# Fitting an antibody Fv to hydroxymethylglutaryl-CoA reductase

The target is a hydroxymethylglutaryl-CoA reductase from the Terrabacteria group, possibly a single domain of it. The site combines an N-terminal helix with neighbouring strands and loops, offering both hydrophobic side chains and exposed backbone.

Target sequence: MPSFLLKRLYVKGSLRNNDDGFQLQLRNSLGSGYAREMLPLTLDGQEIPKENCSFVVEGKETRFTQVSPENPFTLALNRDTTLLVKGQTLSPGAHRIGIGFIVQGIGPLSFEVTDVLGDPV

Starting Fv: VH: QVQLQQSGPRLVRPSQTLSLTCAISGDSVSSDEIFWSWIRQSPSRGLEWLGRTIYHERWYNDYAVSVKSRITVNPDTSRNQFTLQLNSVTPEDTALYYCARISLDDDDRPRNFFDYWGQGTLVTVSS VL: QSALTQPASVSGSPGQSITISCTGTSSFPLENNSVNWYQQHPDKAPKVLLYEDSKRPSGVSSRFSGSKSGNTASLTISGLQAEDQADYHCSSFEFPLRYVFGGGTKLTVL

Predicted starting complex, target first:
């Protein structure tokens, strides 16, 4: 799977600090799918514990640890998803964020993006 | 104006390799992130996507699961064309074969439809 | 079996409106996806009519419209004309951009 296609999931310029951590956005243009597991996010090469990672869709927050084959993360076409990390904020400047899923019927997929930290939410 | 012109043999014997060529005018096979695709059509199966090649710094191929073990799509930049090779054909591979393109929109995002198609090549697999 | 289900045929008279359905299957649900529509005249390659359920490329008549509700997409042709007699194919794609098609619908204009 070419990483340049997966990187299109990331909304450029969406990396921001919030009250107790940071966040970024995805918007799926690659077609529908179901992730039966979210992989831990990485920040500048360091893995973030899953318990500190969640996603928000249509105002509903789901922790990465709650994702399973029976309760998948739905990759819906043109859906906005906010990824939230709690417990650490980012310093000014560019950061590398690793994002990954285990997609039903395909297996593990991951990609890394680099973005400059924007203004806080 | 983009045009896709197909060529290749129309009769192939079982167990042989089916080879088709799609020549491109009005665009380059190595244009960045353009999807160069093969699709076939039969009365019993309808339209069926087979696979594609994409250029971005290097060539990336993706193939339908149903043919993945037998298919290769090859770009040829010197002739501005791309080819389909389907190995070990059976009568089930009898179909009208099309090449087709997916381009980018004004924001350099992949469109999600095939905007230009070749004229089609009917390939019969028969002894 | 096709990933998307279409009626094998539909018919209509000039000036009428007709609707062609495209329904997701258990192997390819449409609730979280969009549908493209292609028109194919005899001995011709398909030509895109609609994408993202309802958007028309430049040069496609406004007589062609589309919608999607839940697991079913619909193509509506208003003011039916003889030249609309053709095969119509719905299409969708799964992550990451692998394409599927419905079985096709033959439209006869009586």
């Amino acid at each position: 799977m070419p990483s340049f296609l997966l990187k299109r999931l990331y909304v450029k310029g969406s990396l921001r600090n919030n009250d107790d951590g940071f966040q970024l956005q995805l918007r799926n243009s690659l077609g529908s799918g179901y992730a039966r597991e979210m992989l831990p996010l990485t920040l500048d090469g360091q893995e973030i514990p899953k318990e500190n990672c969640s996603f928000v869709v249509e105002g509903k927050e789901t922790r990465f640890t709650q994702v399973s084959p029976e309760n998948p993360f739905t990759l819906a076409l043109n859906r906005d998803t906010t990824l939230l990390v709690k417990g650490q904020t980012l310093s000014p400047g560019a950061h590398r964020i690793g994002i990954g899923f285990i997609v039903q019927g395909i297996g593990p997929l991951s990609f890394e993006v680099t973005d400059v930290l924007g203004d806080p939410v | 104006q983009v045009q896709l012109q197909q060529s290749g043999p129309r009769l192939v014997r079982p167990s042989q390799t089916l080879s088709l060529t799609c020549a491109i005018s009005g665009d380059s096979v190595s244009s960045d992130e353009i999807f160069w695709s093969w699709i076939r059509q039969s009365p019993s199966r309808g339209l069926e996507w087979l696979g594609r090649t994409i250029y971005h710094e290097r060539w990336y191929n993706d193939y339908a699961v149903s043919v993945k073990s037998r298919i290769t799509v090859n770009p040829d930049t010197s002739r501005n064309q791309f080819t389909l090779q389907l190995n070990s054909v059976t009568p089930e591979d009898t179909a009208l074969y099309y090449c087709a393109r997916i381009s980018l929109d004004d924001d350099d995002r992949p469109r999600n439809f095939f905007d230009y198609w070749g004229q089609g090549t009917l390939v019969t697999v028969s002894s | 079996q096709s990933a998307l289900t279409q009626p094998a045929s539909v018919s209509g008279s000039p000036g009428q409106s007709i609707t062609i359905s495209c329904t997701g299957t258990s192997s390819f649900p449409l609730e979280n996806n969009s549908v493209n529509w292609y028109q194919q005249h005899p001995d011709k390659a398909p030509k895109v009519l609609l994408y993202e359920d309802s958007k028309r490329p430049s040069g496609v008549s406004s007589r062609f419209s589309g919608s999607k509700s839940g697991n079913t997409a619909s193509l509506t042709i208003s003011g039916l004309q003889a030249e609309d007699q053709a095969d119509y194919h719905c299409s969708s794609f799964e992550f990451p951009l692998r394409y599927v098609f419905g079985g096709g619908t033959k439209l006869t204009v009586l």

Binder residues carry H: for the heavy chain or L: for the light chain, and target residues have no prefix. Numbering runs sequentially along each chain. All structures and binding outcomes here come from computation, with nothing measured. Each step edits the template, meaning the best design so far, and is judged against it.

## CDR-L3 and the Ser29–Ser32 loop

Step 1, L:F95D, is predicted to be harmful. L:Phe95 lies among Leu6, Leu9, Leu30, Leu75, Ile106 and Leu109, and shares a backbone hydrogen bond with Ser32. Aspartate trades all of this for a contact with Gly31. A short, charged side chain is probably a poor substitute for a ring in such hydrophobic surroundings.

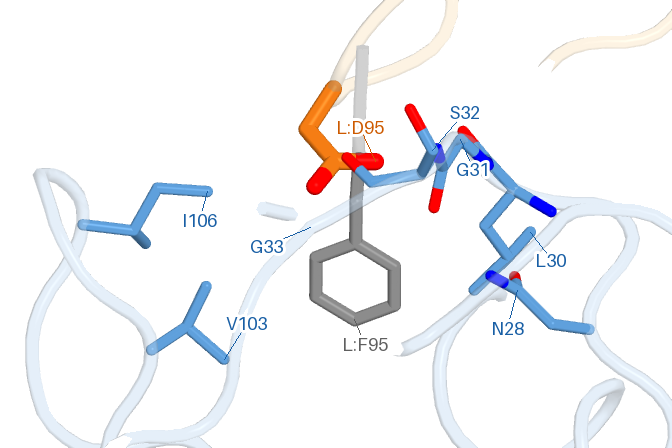
L:F95D, with the old side chain in gray, the new one in orange and target residues, including Leu30, Gly31, Ser32 and Ile106, in blue. Dashes in these pictures mark polar contacts in a single prediction; the text follows the consensus of the predictions, so the two can differ.

Step 2, L:F93H, outperforms the start in silico and becomes the template. Phenylalanine rests against Leu30, Gly31 and Leu77. Histidine keeps the Leu77 contact and hydrogen-bonds to the Ser29 backbone. Elsewhere, H:Asn112 also bonds to that backbone, and L:Ser34 reaches Leu77 and Asn78. A smaller side chain may let the neighbouring loops settle better against the target.

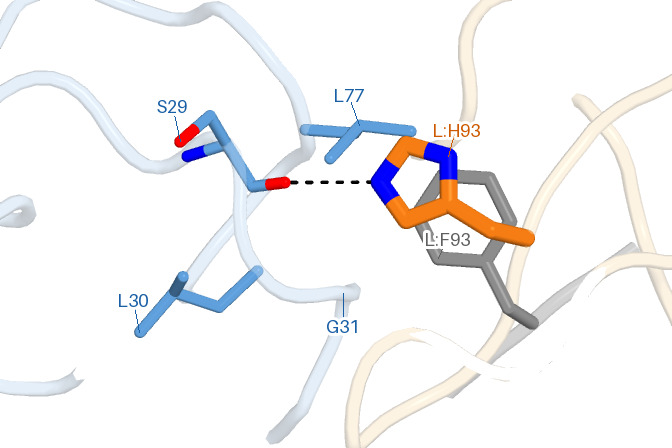
L:F93H beside target residues Ser29, Leu30, Gly31 and Leu77.

Step 3, L:P96A, makes the design less likely to bind, by the model. Proline sits against Met1, whereas alanine only grazes Met1 and Ile106, and L:His93 loses its bond to Ser29. With the rest of CDR-L3 unchanged, proline's rigidity may help hold the loop in place.

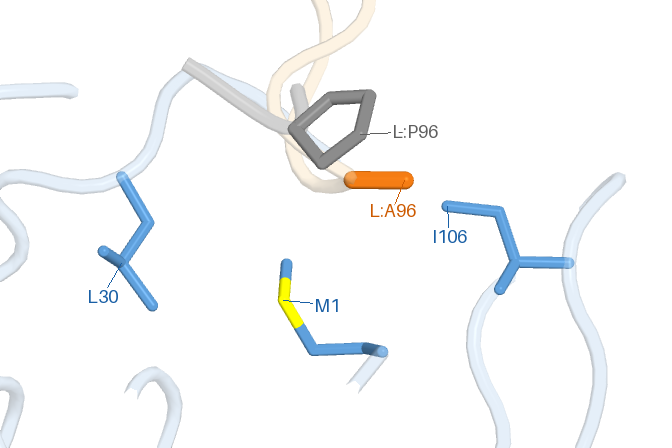
L:P96A with target residues Met1, Leu30 and Ile106.

Step 4, L:H93A, is predicted to be harmless but brings no gain, so histidine stays. Alanine gives up the Ser29 bond, yet still touches Leu77 and bonds to Ser32 through its backbone. L:Phe95 also recovers its backbone bond to Ser32, lost in step 2. The imidazole thus looks dispensable, perhaps because main-chain pairing compensates.

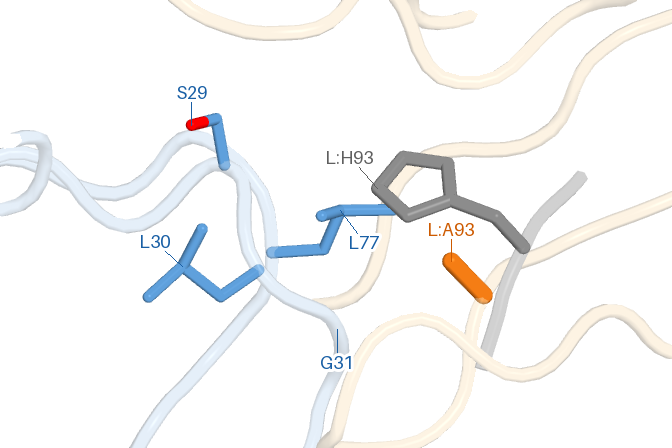
L:H93A near target residues Ser29, Leu30, Gly31 and Leu77.

Step 5, L:L97I, underperforms the template by a wide margin in silico. Leucine contacts both Leu5 and Leu30. Isoleucine retains the packing and backbone hydrogen bond with Leu30 but misses Leu5. Branching closer to the backbone may keep it from bridging the target's helix and loop, although the visible change is small for so large a penalty.

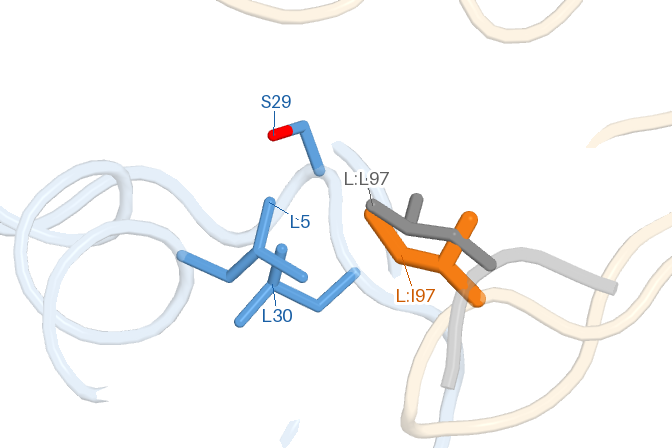
L:L97I with target residues Leu5, Ser29 and Leu30.

## CDR-H2, CDR-L3 and the target's N-terminus

Step 6 pairs H:Y60F with L:S92Y, and the combination is predicted to be harmful. Either ring at H:60 lies against Pro2 and Phe4. L:Ser92 brushes Leu77, while tyrosine finds no lasting partner, and bonds from other binder residues to Ser29, Tyr34 and Asn78 disappear. The added bulk may disturb the loops, but neither edit is tested alone.

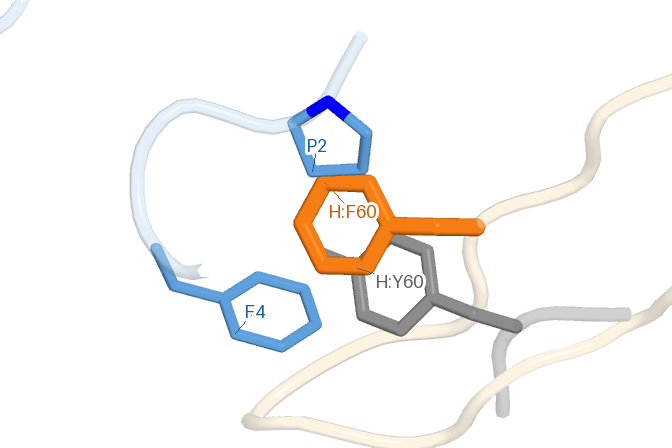
H:Y60F beside target residues Pro2 and Phe4.

Step 7, L:S92A with L:P96R, leaves the design far less likely to bind, by the model. Alanine makes no consistent target contact, and arginine exchanges proline's Met1 contact for hydrogen bonds to the Ser29 and Leu30 backbones. The Fv shifts on the target, losing other bonds to Arg8, Ser29 and Tyr34 and placing H:Arg109 near the equally positive Arg8. That rearrangement plausibly outweighs the new bonds, though the blame cannot be divided between the edits.

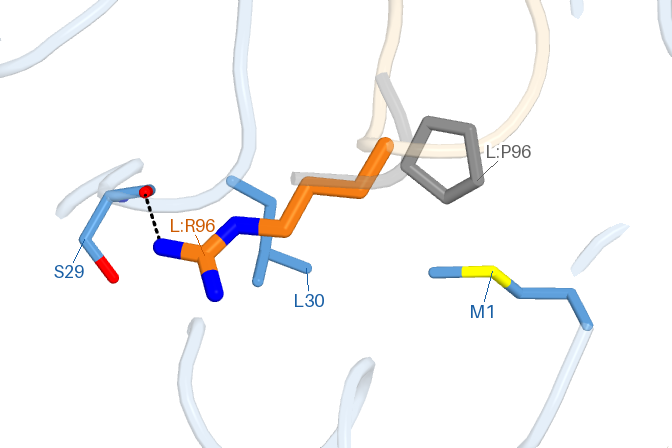
L:P96R with target residues Met1, Ser29 and Leu30.

## CDR-L1 and CDR-H3

Step 8, L:N32F, underperforms in silico. The ring preserves asparagine's contacts with Thr74 and Ala76 and its backbone bond to Leu77, and also reaches Arg79. It loses the hydrogen bond to Tyr34, however, and L:Ser34 lets go of Asn78. Extra packing apparently fails to repay these polar contacts.

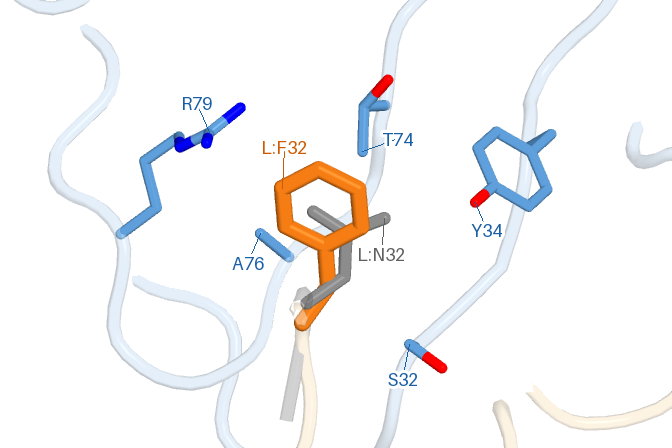
L:N32F among target residues Ser32, Tyr34, Thr74, Ala76 and Arg79.

In step 9, H:R109H is predicted to be harmful. Arginine only skims Arg8, Val11, Arg27 and Ser29, and histidine holds on to none of them. Next door, the H:Asp108 backbone loses its bond to Arg8, so the cost may lie partly in how CDR-H3 sits.

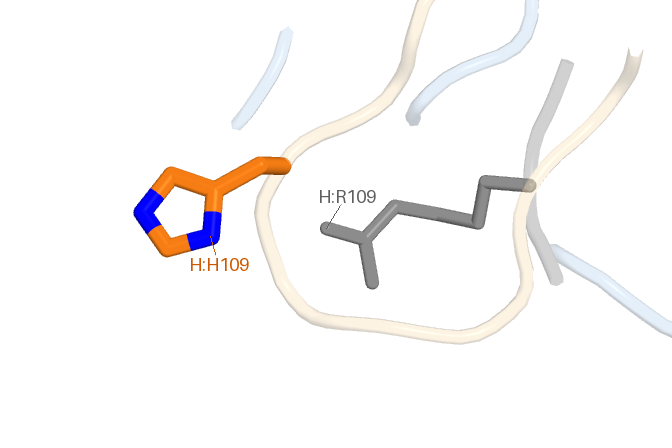
H:R109H, with the old binder laid onto the new pose and no target residue close enough to draw.

Step 10 combines H:R109V and L:N33Y and underperforms heavily in silico. Valine, like histidine, has no stable contact with the target. Tyrosine leans on Ser32 where L:Asn33 forms a hydrogen bond, and bonds to Arg8, Ser29 and Tyr34 vanish elsewhere. A thinner polar network may explain the drop, with either edit or both responsible.

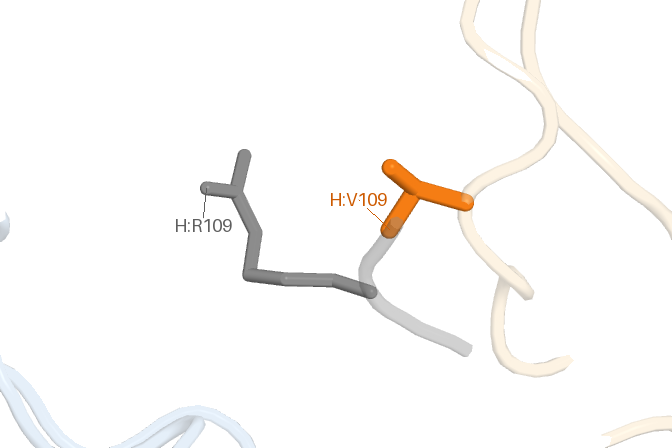
H:R109V, with the old binder overlaid on the new pose and no target residue within drawing range.

## Around Ser29

Step 11, L:H93N, lowers the likelihood of binding, by the model. Like alanine, asparagine replaces the Ser29 bond with backbone pairing to Ser32, but it also loses Leu77, and H:Asn112 releases Ser29. Taken together, the variants suggest that L:93 does best touching Leu77 with less bulk than phenylalanine.

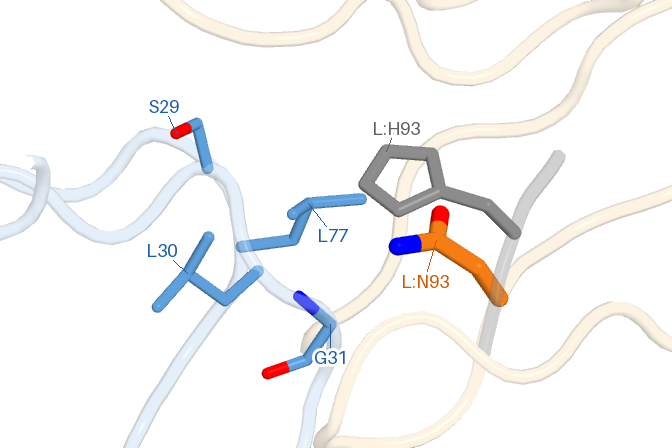
L:H93N beside target residues Ser29, Leu30, Gly31 and Leu77.

Step 12, H:N112D, is predicted to be harmful. Asparagine hydrogen-bonds to the Ser29 backbone, while aspartate keeps no regular target contact. The two have similar shapes, but a carboxylate cannot donate a hydrogen bond and is costly to shield from water, either of which could matter here.

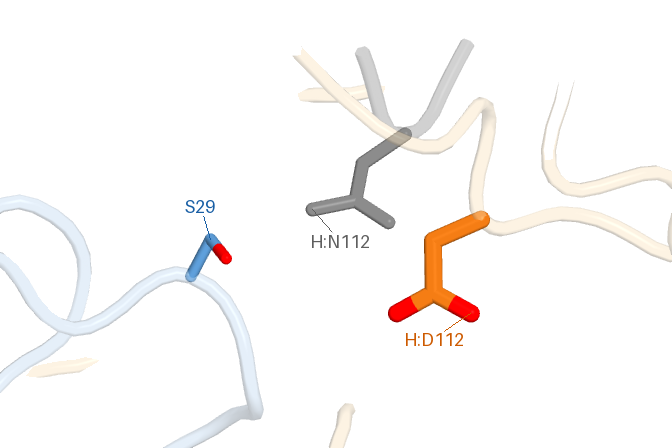
H:N112D with target residue Ser29.

## The N-terminal helix and the tip of CDR-L3

Step 13, H:H56K, underperforms the template in silico. Both residues contact Phe4, but binder contacts with Arg8, Leu77 and Asn78 are lost elsewhere. A flat ring may suit Phe4 better than a flexible cation does, though the local contacts do not settle this.

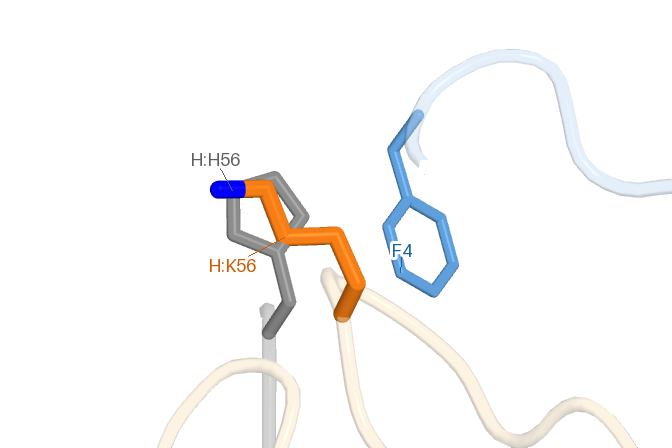
H:H56K beside target residue Phe4.

Step 14 joins L:E94D to L:P96A, and the pair is predicted to be helpful, so both enter the template. Glutamate lightly contacts Leu30 and Gly31, and aspartate adds equally faint contacts with Ser32 and Ile106. Alanine now rests against Ile106 in place of proline's Met1. L:His93 bonds to the Leu30 backbone, while H:Asp108 and H:Asn112 lose their bonds to the target.

Because L:P96A alone underperforms on the same template, aspartate makes the difference in this background, perhaps by letting the loop tip settle toward Ile106. Its effect without alanine is untested.

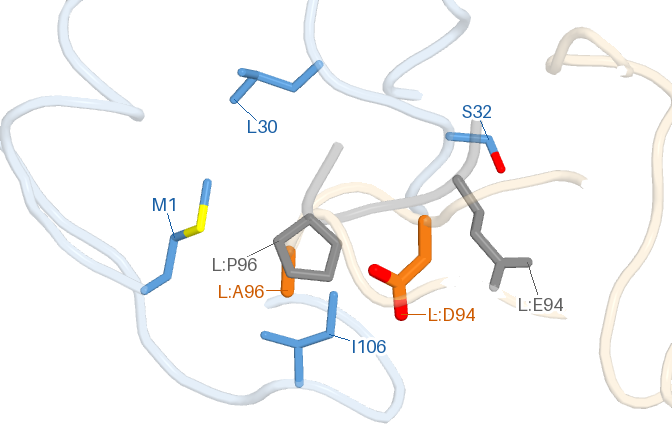
L:E94D and L:P96A with target residues Met1, Leu30, Ser32 and Ile106.

Step 15, H:E33N, leaves the design about as likely to bind, by the model, and is not carried forward. Glutamate lies against Phe4 and forms a salt bridge with Arg8, whereas asparagine merely brushes Phe4. The bridge seems to contribute little, as is common when water competes for both charges.

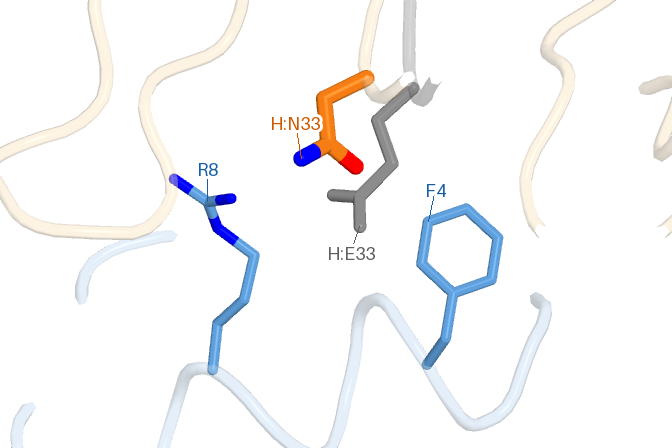
H:E33N near target residues Phe4 and Arg8.

## The interface as a whole

The best design is the template from step 14, carrying L:F93H, L:E94D and L:P96A. It far outperforms the start in silico, and its interface is predicted with confidence.

Final Fv: VH: QVQLQQSGPRLVRPSQTLSLTCAISGDSVSSDEIFWSWIRQSPSRGLEWLGRTIYHERWYNDYAVSVKSRITVNPDTSRNQFTLQLNSVTPEDTALYYCARISLDDDDRPRNFFDYWGQGTLVTVSS VL: QSALTQPASVSGSPGQSITISCTGTSSFPLENNSVNWYQQHPDKAPKVLLYEDSKRPSGVSSRFSGSKSGNTASLTISGLQAEDQADYHCSSHDFALRYVFGGGTKLTVL

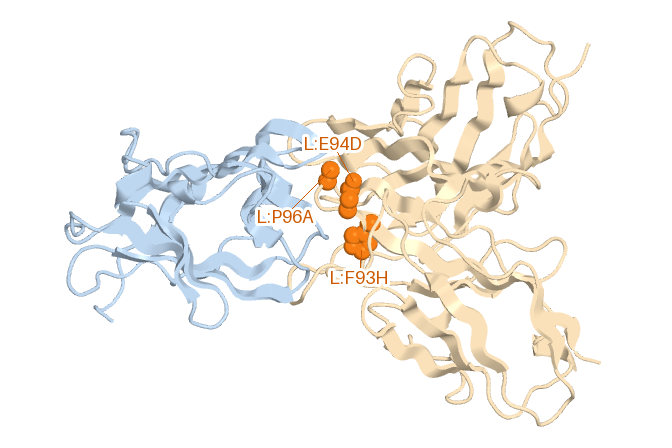
The final complex, with the target in pale blue, the binder in pale orange and side chains that differ from the start as orange spheres.

The predictions favor a hydrophobic anchor in CDR-L3: phenylalanine at L:95 among the target's nonpolar side chains, and leucine at L:97 spanning Leu5 and Leu30. Beside it, they prefer histidine or alanine at L:93, and alanine at L:96 when accompanied by aspartate at L:94. Farther out, they favor asparagines at L:32 and probably L:33 for hydrogen bonds to Tyr34 and Ser32, a histidine ring at H:56 against Phe4, and keeping H:Arg109 and H:Asn112. The H:Glu33 salt bridge appears optional.

They argue against a carboxylate at L:95 or H:112, isoleucine at L:97, aromatic replacements for the CDR-L1 asparagines and, less certainly, large side chains at L:92 or L:96.